Reshaping a nanobody against a DUF3048 protein

The nanobody covered a patch of beta strands and neighbouring loops on a DUF3048 domain-containing protein from Eubacteriales. Glycines, serines and a threonine made up much of this surface, alongside a leucine and several charged side chains. All structures and binding effects described here were predicted by computation, not measured.

The target sequence, possibly one domain of the protein: MRKTQNSQTQKKAEKVNLSYSAEYKSYYEYDADKKLYFRFRNGKPHIERQTEEQLTTKNIIIQKVKNYDIKGDQYGRQEVNTVGSGEGYYITNGKCIEITWSKSSRTERTKYLDSEGKEIVLNPGQTWIQIFPVSGKIEIE

The starting nanobody: DVQLQESGGGLVQAGGSLRLSCAASGSVDDFLRMGWWRQAPGKEREFVARILGGKNILLADSVKGRFTISIDSAENTLALQMNRLKPEDTAVYYCFALGPSQYWGQGTQVTVSS

A model of the two together, with the target as the first chain:
Amino acid sequence: MRKTQNSQTQKKAEKVNLSYSAEYKSYYEYDADKKLYFRFRNGKPHIERQTEEQLTTKNIIIQKVKNYDIKGDQYGRQEVNTVGSGEGYYITNGKCIEITWSKSSRTERTKYLDSEGKEIVLNPGQTWIQIFPVSGKIEIE
Amino acid sequence: DVQLQESGGGLVQAGGSLRLSCAASGSVDDFLRMGWWRQAPGKEREFVARILGGKNILLADSVKGRFTISIDSAENTLALQMNRLKPEDTAVYYCFALGPSQYWGQGTQVTVSS
């Protein structure tokens, strides 16, 4: 049996709630039949404007960052400084593990590490990276 | 740039003890993770112990009950107390720190004779 998966205990991750404030929340729900996470925003399906379909992803990385000045532009895009290191979660197939991340410069890729400091093995399929402030609340069930 | 320097290695008889120390050029309290890895000749580098966020300790199963990891903020060092040493603990021990980059020391040799 191949041991390319992470060595640490995996926890259930069928519902993922990201609360930036009382008024601003993102939420993912795992559908085991489709093996996809469906995204919700403030209790409603989060529909992508151009496709008119609910946003989905197979896997999620939550990358916790210090409370930097996150500025939106006229299209709602955010600027976040991710040089540094922090904690986070890798969420896949209805489960999650705790990870750490590090990024040495703006041009270098972010490394995502397991509990022993080994780079994690990403499962196939789309992986969304959710940048999230450490001051926010994360609930994973 | 961060520099890490290990000390405290040496030759010891089985059943004995050693204390490794790792001095850092930056503050040990500023790193997200610090720890120890080791590499025996002809083998891959393997995890020994780490501290995450200055509080959360993880030890490899092979050293649980025998090794203790700690940070001394006053001396600005990371320590590994190794008790009841066995010949299979023989390796080069590397200090490790995680920040924006991964930082490694040059290593210190630990040799445990039977």

Numbering runs sequentially along each chain, not by an antibody scheme. All three binding loops (CDR1, CDR2 and CDR3) met the target, and framework residues Trp37 and Phe47 rested on target Lys118 and Glu116, respectively. Each step modified the reference, the best nanobody so far, and was compared with it.

Step 1 changed Arg33 to Tyr in CDR1 and Arg50 to His in CDR2. Arg33 had lain against target Thr100, hydrogen-bonding to it and to the Asp114 backbone, while Arg50 bonded to the target's Ser115 backbone. Computed binding went down sharply. The variant could not be placed reliably, perhaps because rigid rings could not reproduce the arginines' reach.

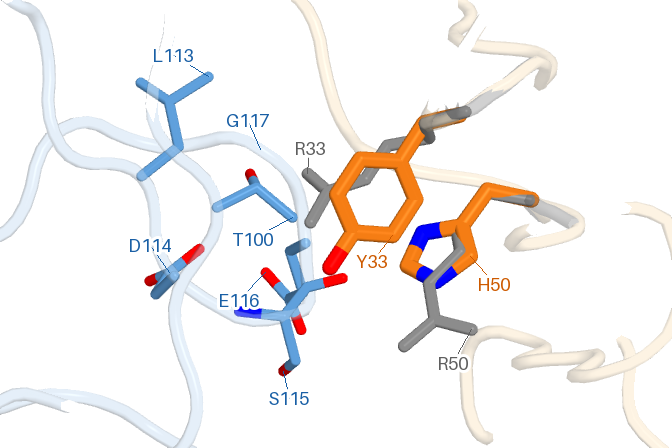
Arg33 to Tyr and Arg50 to His overlaid on the reference pose, with old side chains gray, new ones orange, and target residues including Thr100, Asp114 and Ser115 blue. The close-ups each come from a single predicted structure, whose polar contacts are dashed; the discussion ignores those that don't recur across predictions.

Step 2 changed Pro100 to Glu and Gln102 to Ala in CDR3. The proline had rested on target Gly84 and shared a backbone hydrogen bond with Ser104; the glutamine grazed target Lys111 and Leu113. The modelled interaction became much weaker, with no dependable pose. Losing proline's stiffness may have loosened the loop.

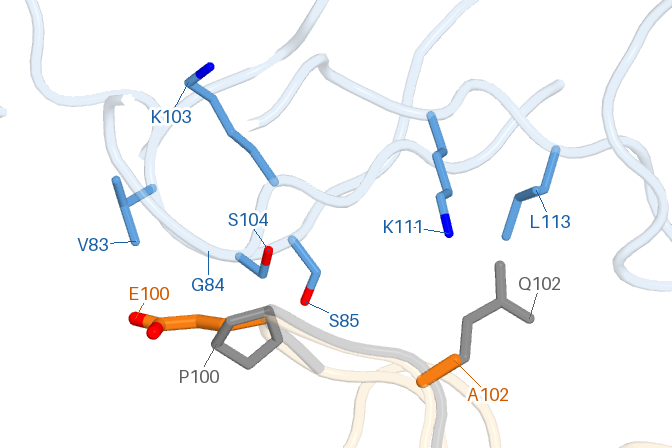
Pro100 to Glu and Gln102 to Ala, overlaid near target Gly84, Ser104 and Leu113.

Step 3 combined Leu32 to Gly, Arg33 to His and Leu98 to Ile. Leu32 had covered target Ser85, Gly86 and Thr100, beside the arginine's hydrogen bonds, and Leu98 met target Leu113. Computed binding went down. The placement was uncertain, but stripping the side chain from position 32 plausibly cost packing.

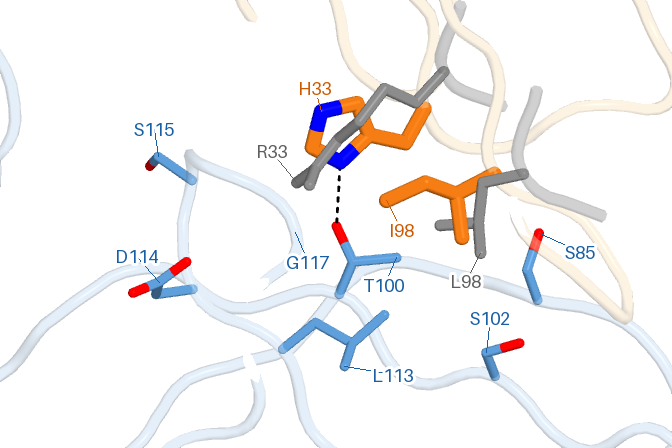
Arg33 to His and Leu98 to Ile near target Thr100, Leu113 and Asp114.

Step 4 brought Leu52 to Tyr, Leu98 to Tyr and Ser101 to Asp. Leu52 had brushed target Glu87 and Thr100, Leu98 lay on target Leu113, and Ser101 skimmed target Ser104. A much weaker modelled interaction followed. No reliable arrangement emerged; the aromatic rings may have crowded the strands.

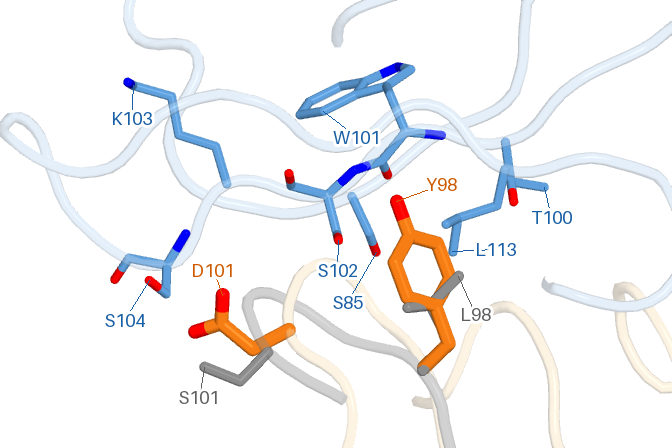
Leu98 to Tyr and Ser101 to Asp, overlaid near target Thr100, Ser104 and Leu113.

Step 5 changed Arg33 to Glu and Arg50 to Gln, replacing the partners of target Thr100, Asp114 and Ser115. Computed binding fell steeply, leaving no trustworthy pose. Making the binder more negative beside the target's acidic Asp114 and Glu116 was a possible cause.

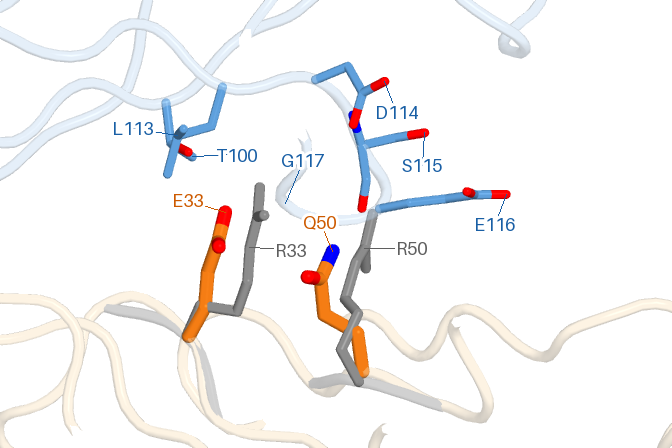
Arg33 to Glu and Arg50 to Gln, overlaid near target Asp114, Ser115 and Glu116.

Step 6 paired Gly99 to His with Ser101 to Ala. The glycine had lightly touched target Gly84, Ser85 and Ser102, and the serine target Ser104. The modelled interaction got far weaker. Its geometry was unresolved, though CDR3 may have depended on glycine's small size or backbone freedom.

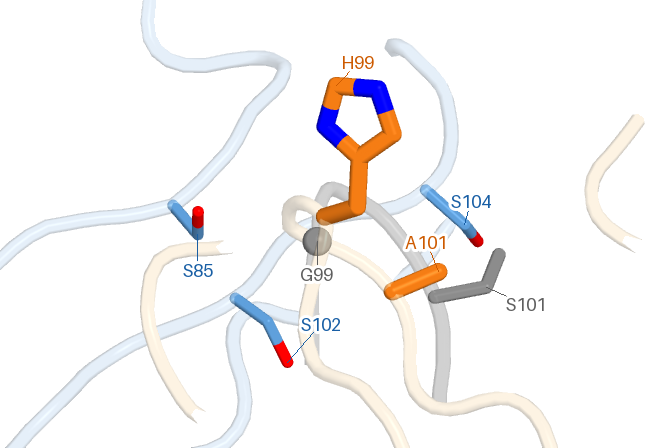
Gly99 to His and Ser101 to Ala, overlaid near target Ser85, Ser102 and Ser104.

Step 7 changed Arg33 to Lys and, in CDR2, Gly53 to Asn. The arginine had bonded to target Thr100 and Asp114, whereas the glycine had no lasting contact. Computed binding went up, and this variant became the reference. Lys33 preserved the arginine's contacts, and Asn53 added a hydrogen bond to target Glu87. An amide can donate to a carboxylate, so this bond was the likely benefit, although neither substitution was tested alone.

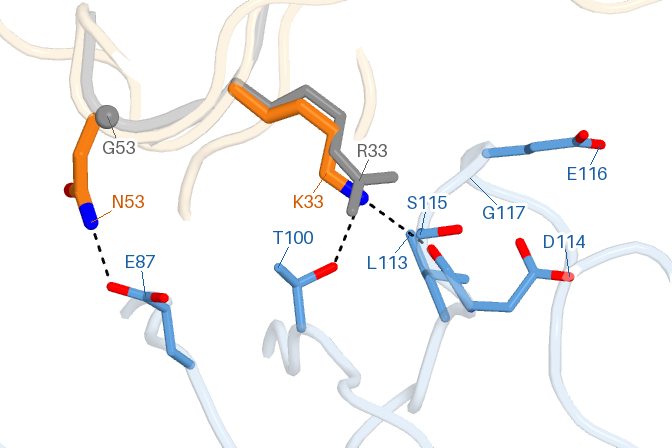
Arg33 to Lys and Gly53 to Asn near target Glu87, Thr100 and Asp114.

Step 8 combined Asp30 to Ser, Lys33 to Met and Ser101 to Ala. Asp30 had no persistent partner, Lys33 bonded to target Thr100 and Asp114, and Ser101 grazed target Ser104. The modelled interaction became much stronger, and all three substitutions joined the reference. Neither Ser30 nor Met33 held a steady contact, Ala101 still grazed target Ser104, and binder Leu98 gained packing on target Thr100. These contacts hardly explained so large a gain. Removing charges may have lowered the cost of shedding water near the interface.

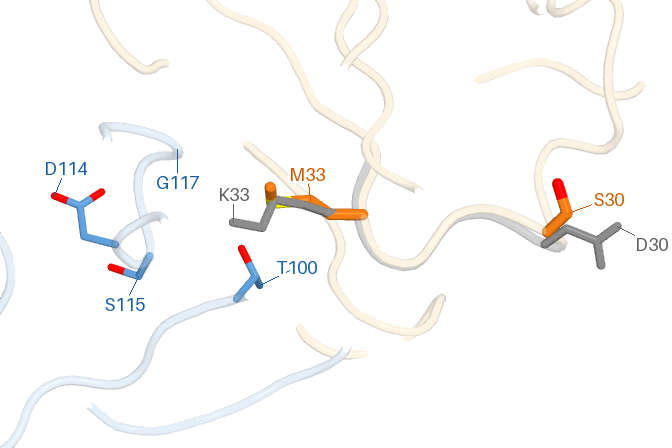
Lys33 to Met and Asp30 to Ser, with target Thr100, Asp114 and Gly117.

Step 9 changed Phe96 to Ile, Gly99 to Tyr and Pro100 to Ser. Phe96 had brushed target Leu113, Gly99 skimmed the strands, and Pro100 sat on target Gly84. Computed binding declined. Ser100 kept the backbone bond to target Ser104, and new bonds linked Tyr99 to target Ser85 and Gln102 to target Gly117. Losing the phenylalanine's touch and the proline's packing apparently outweighed them.

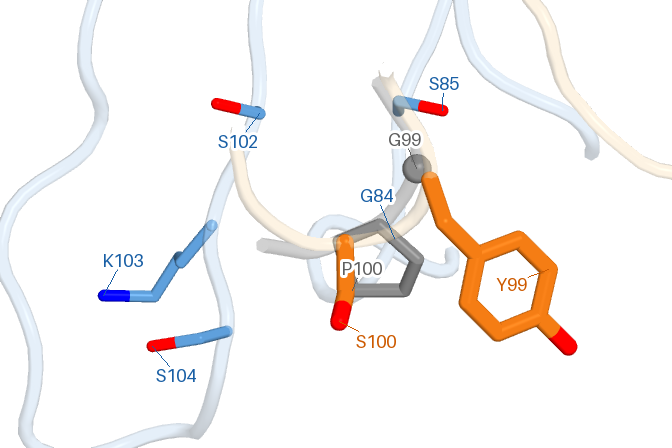
Pro100 to Ser and Gly99 to Tyr near target Gly84, Ser85 and Ser104.

Step 10 altered CDR2 with Arg50 to Gly, Asn53 to Val and Leu58 to Phe. Arg50 and Leu58 had both engaged target Ser115, and Asn53 bonded to target Glu87. The modelled interaction weakened greatly, and no pose was convincing. Glycine and valine cannot make side-chain hydrogen bonds, which probably contributed.

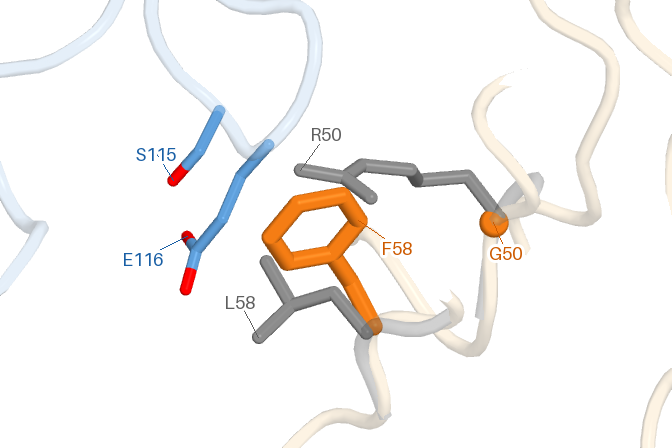
Leu58 to Phe and Arg50 to Gly, overlaid near target Ser115 and Glu116.

Step 11 introduced Leu32 to Tyr, Leu98 to Val and Gly99 to Ser. The leucines had together covered target Ser85, Gly86, Thr100 and Leu113, with the glycine just touching the strands. Computed binding dropped a long way. Tyr32 kept its packing and bonded to the target's Glu87 backbone, but Val98 made only glancing contact and Ser99 none that lasted. The nanobody shifted, gaining some contacts while losing CDR2's hold on target Glu87 and the backbone bond to target Ser104, probably a poor exchange.

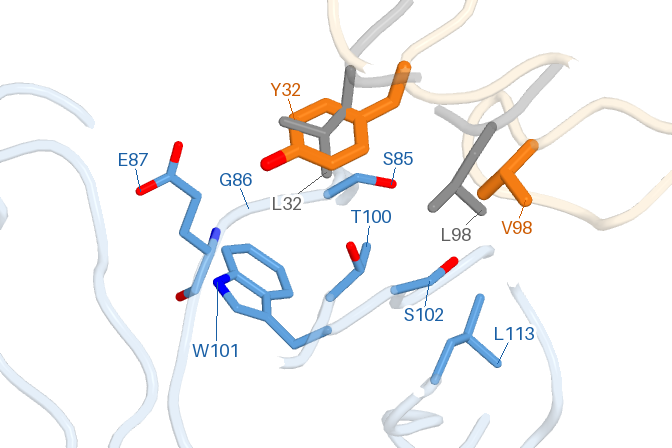
Leu32 to Tyr and Leu98 to Val near target Glu87, Thr100 and Leu113.

Step 12 changed Pro100 to Tyr and Gln102 to Tyr. The proline had engaged target Gly84 and Ser104; the glutamine scarcely reached target Lys111 and Leu113. The modelled interaction was far weaker. Yet Tyr100 kept the proline's contacts and added target Val83, while Tyr102 lay against target Leu113 and bonded to Gly117. Binder Leu52 lost its packing on target Glu87, but the contacts did not account for the size of the drop.

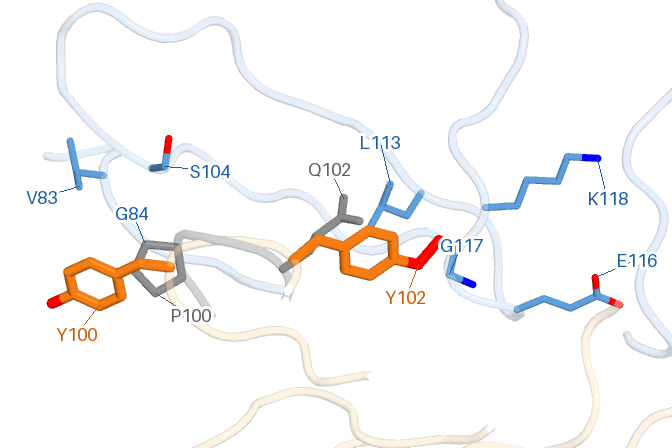
Pro100 to Tyr and Gln102 to Tyr near target Val83, Gly84, Leu113 and Gly117.

Step 13 combined Leu32 to Ile, Gly99 to Ile and Gln102 to Trp. The leucine had covered target Ser85, Gly86 and Thr100, and the other two made light contacts. Computed binding went down heavily. With no reliable pose, added bulk in CDR3 remained only a suspected cause.

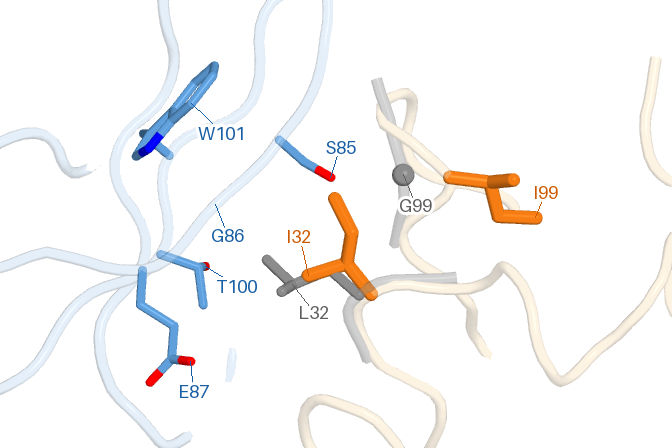
Leu32 to Ile and Gly99 to Ile, overlaid near target Ser85, Gly86 and Thr100.

Step 14 paired Leu32 to Ile, over that same patch, with Phe96 to Pro, where the ring had grazed target Leu113. The modelled interaction got weaker. Ile32 retained the packing, but Pro96 lost touch and the pose moved. Binder Trp37 lost a hydrogen bond to the target's Glu116 backbone, and Leu52 left target Glu87. Proline may have distorted the base of CDR3.

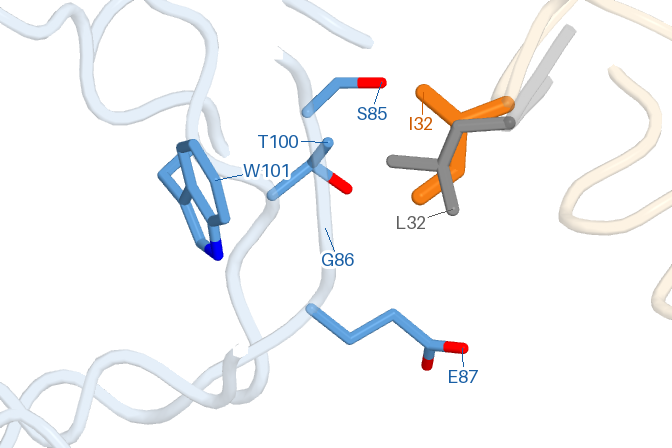
Leu32 to Ile near target Ser85, Gly86 and Thr100.

Step 15 changed Leu98 to Phe, Gly99 to Leu and Ala101 to Leu. Leu98 had bridged target Thr100 and Leu113, while the small residues skimmed the surface around target Ser102 and Ser104. Computed binding fell markedly, and the placement was unclear. The enlarged loop possibly no longer fitted against the strands.

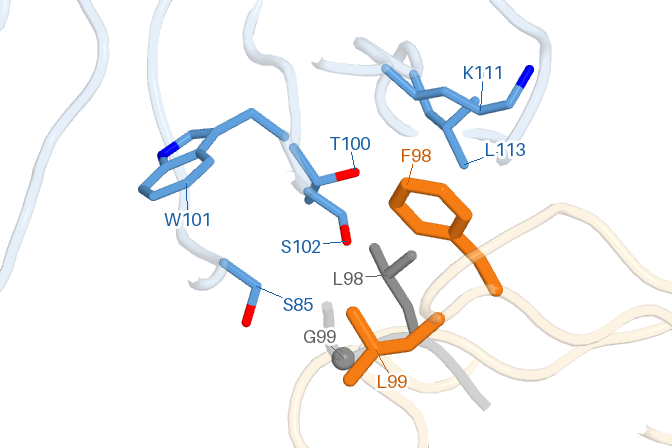
Leu98 to Phe and Gly99 to Leu near target Thr100, Ser102 and Leu113.

Step 16 brought Leu32 to Trp, Leu52 to Asn and Gly99 to Lys. Leu32 had rested on target Ser85, Gly86 and Thr100, Leu52 on target Glu87, and Gly99 lightly on the strands. The result was a much weaker modelled interaction without a settled pose. Crowding and lost nonpolar contact were both plausible reasons.

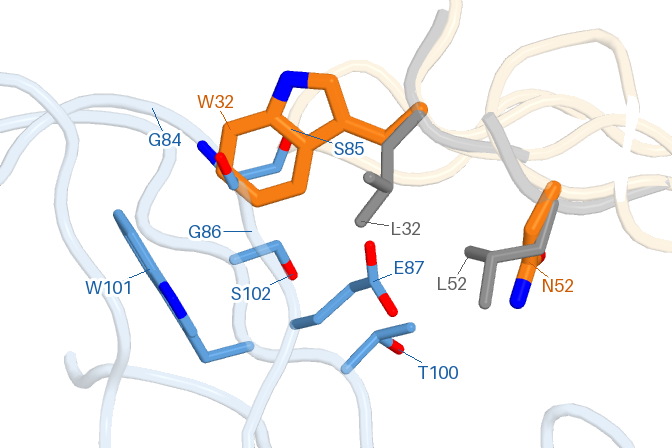
Leu32 to Trp and Leu52 to Asn, overlaid near target Ser85, Glu87 and Thr100.

Step 17 changed Leu32 to Asp, Gly99 to Ile and Ala101 to Gly. The first two had met the strands around target Ser85, and the alanine brushed target Ser104. Computed binding went far down. No pose could be trusted, but burying a carboxylate in leucine's place would likely have been costly.

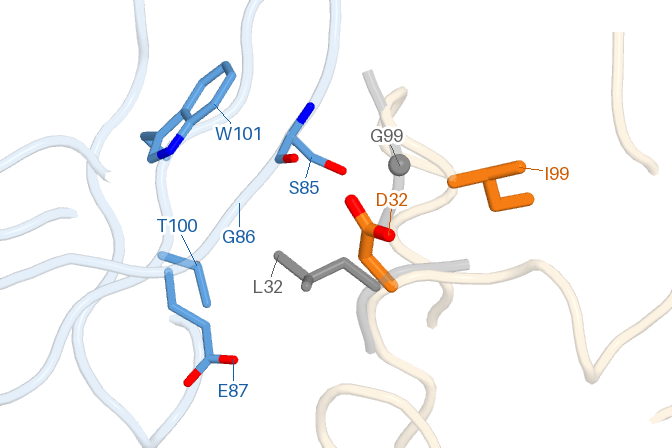
Leu32 to Asp and Gly99 to Ile, overlaid near target Ser85, Glu87 and Thr100.

Step 18 combined Leu58 to Ile, Leu98 to Met and Ala101 to Met. Leu58 had pressed on target Ser115 and Leu98 on target Thr100 and Leu113, while Ala101 grazed target Ser104. The modelled interaction weakened. Met101 settled against target Ser104, but Ile58 hardly reached target Ser115, and Met98 traded target Thr100 for Ser102. The leucines' shapes may have fitted better.

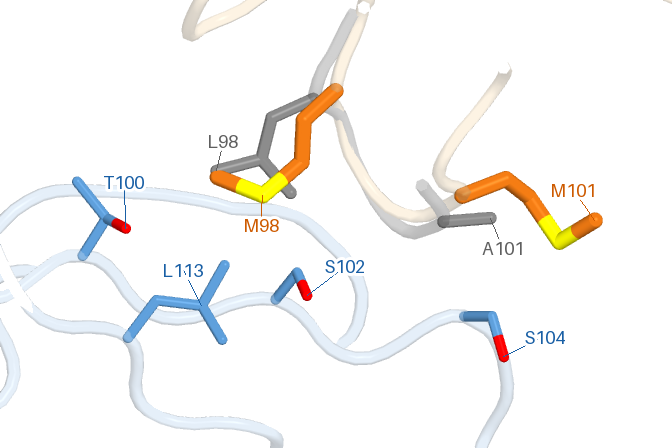
Leu98 to Met and Ala101 to Met near target Thr100, Ser102, Ser104 and Leu113.

The best design came from step 8 and carried Asp30 to Ser, Arg33 to Met, Gly53 to Asn and Ser101 to Ala. Its computed binding was far above the starting nanobody's, and its interface was predicted with moderate confidence.

Its sequence: DVQLQESGGGLVQAGGSLRLSCAASGSVDSFLMMGWWRQAPGKEREFVARILNGKNILLADSVKGRFTISIDSAENTLALQMNRLKPEDTAVYYCFALGPAQYWGQGTQVTVSS

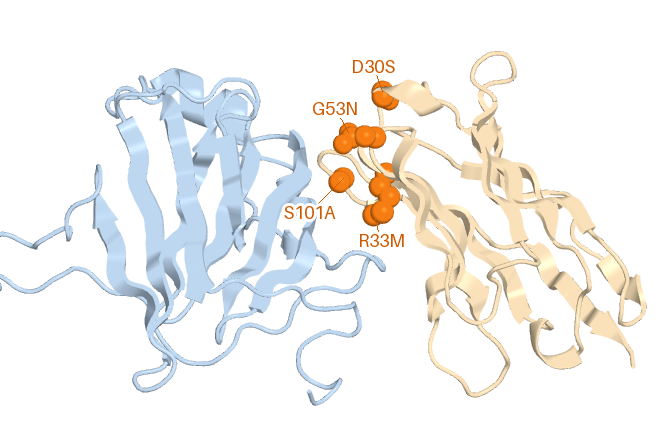
The whole final complex, with the target pale blue, the nanobody pale orange and the substituted side chains as orange spheres.

The predictions favored medium-sized nonpolar side chains over the strands: Leu32 on target Ser85, Gly86 and Thr100, and Leu98 on target Thr100 and Leu113. They also favored a compact CDR3 with Gly99, Pro100 and a small residue at 101, preserving the backbone bond to target Ser104. Around this centre, hydrogen-bond donors sat alongside nonpolar partners: Asn53 and Leu52 at target Glu87, Arg50 and Leu58 at target Ser115, and Trp37 and Phe47 at target Glu116. Binder position 33 needed neither a charge nor a hydrogen bond.

Predicted binding suffered in designs that enlarged CDR3 residues, introduced acidic side chains at the interface, or replaced Arg50 or the central leucines, even when new contacts appeared. Because substitutions always came in groups, these preferences were clearer for combinations than for any single position.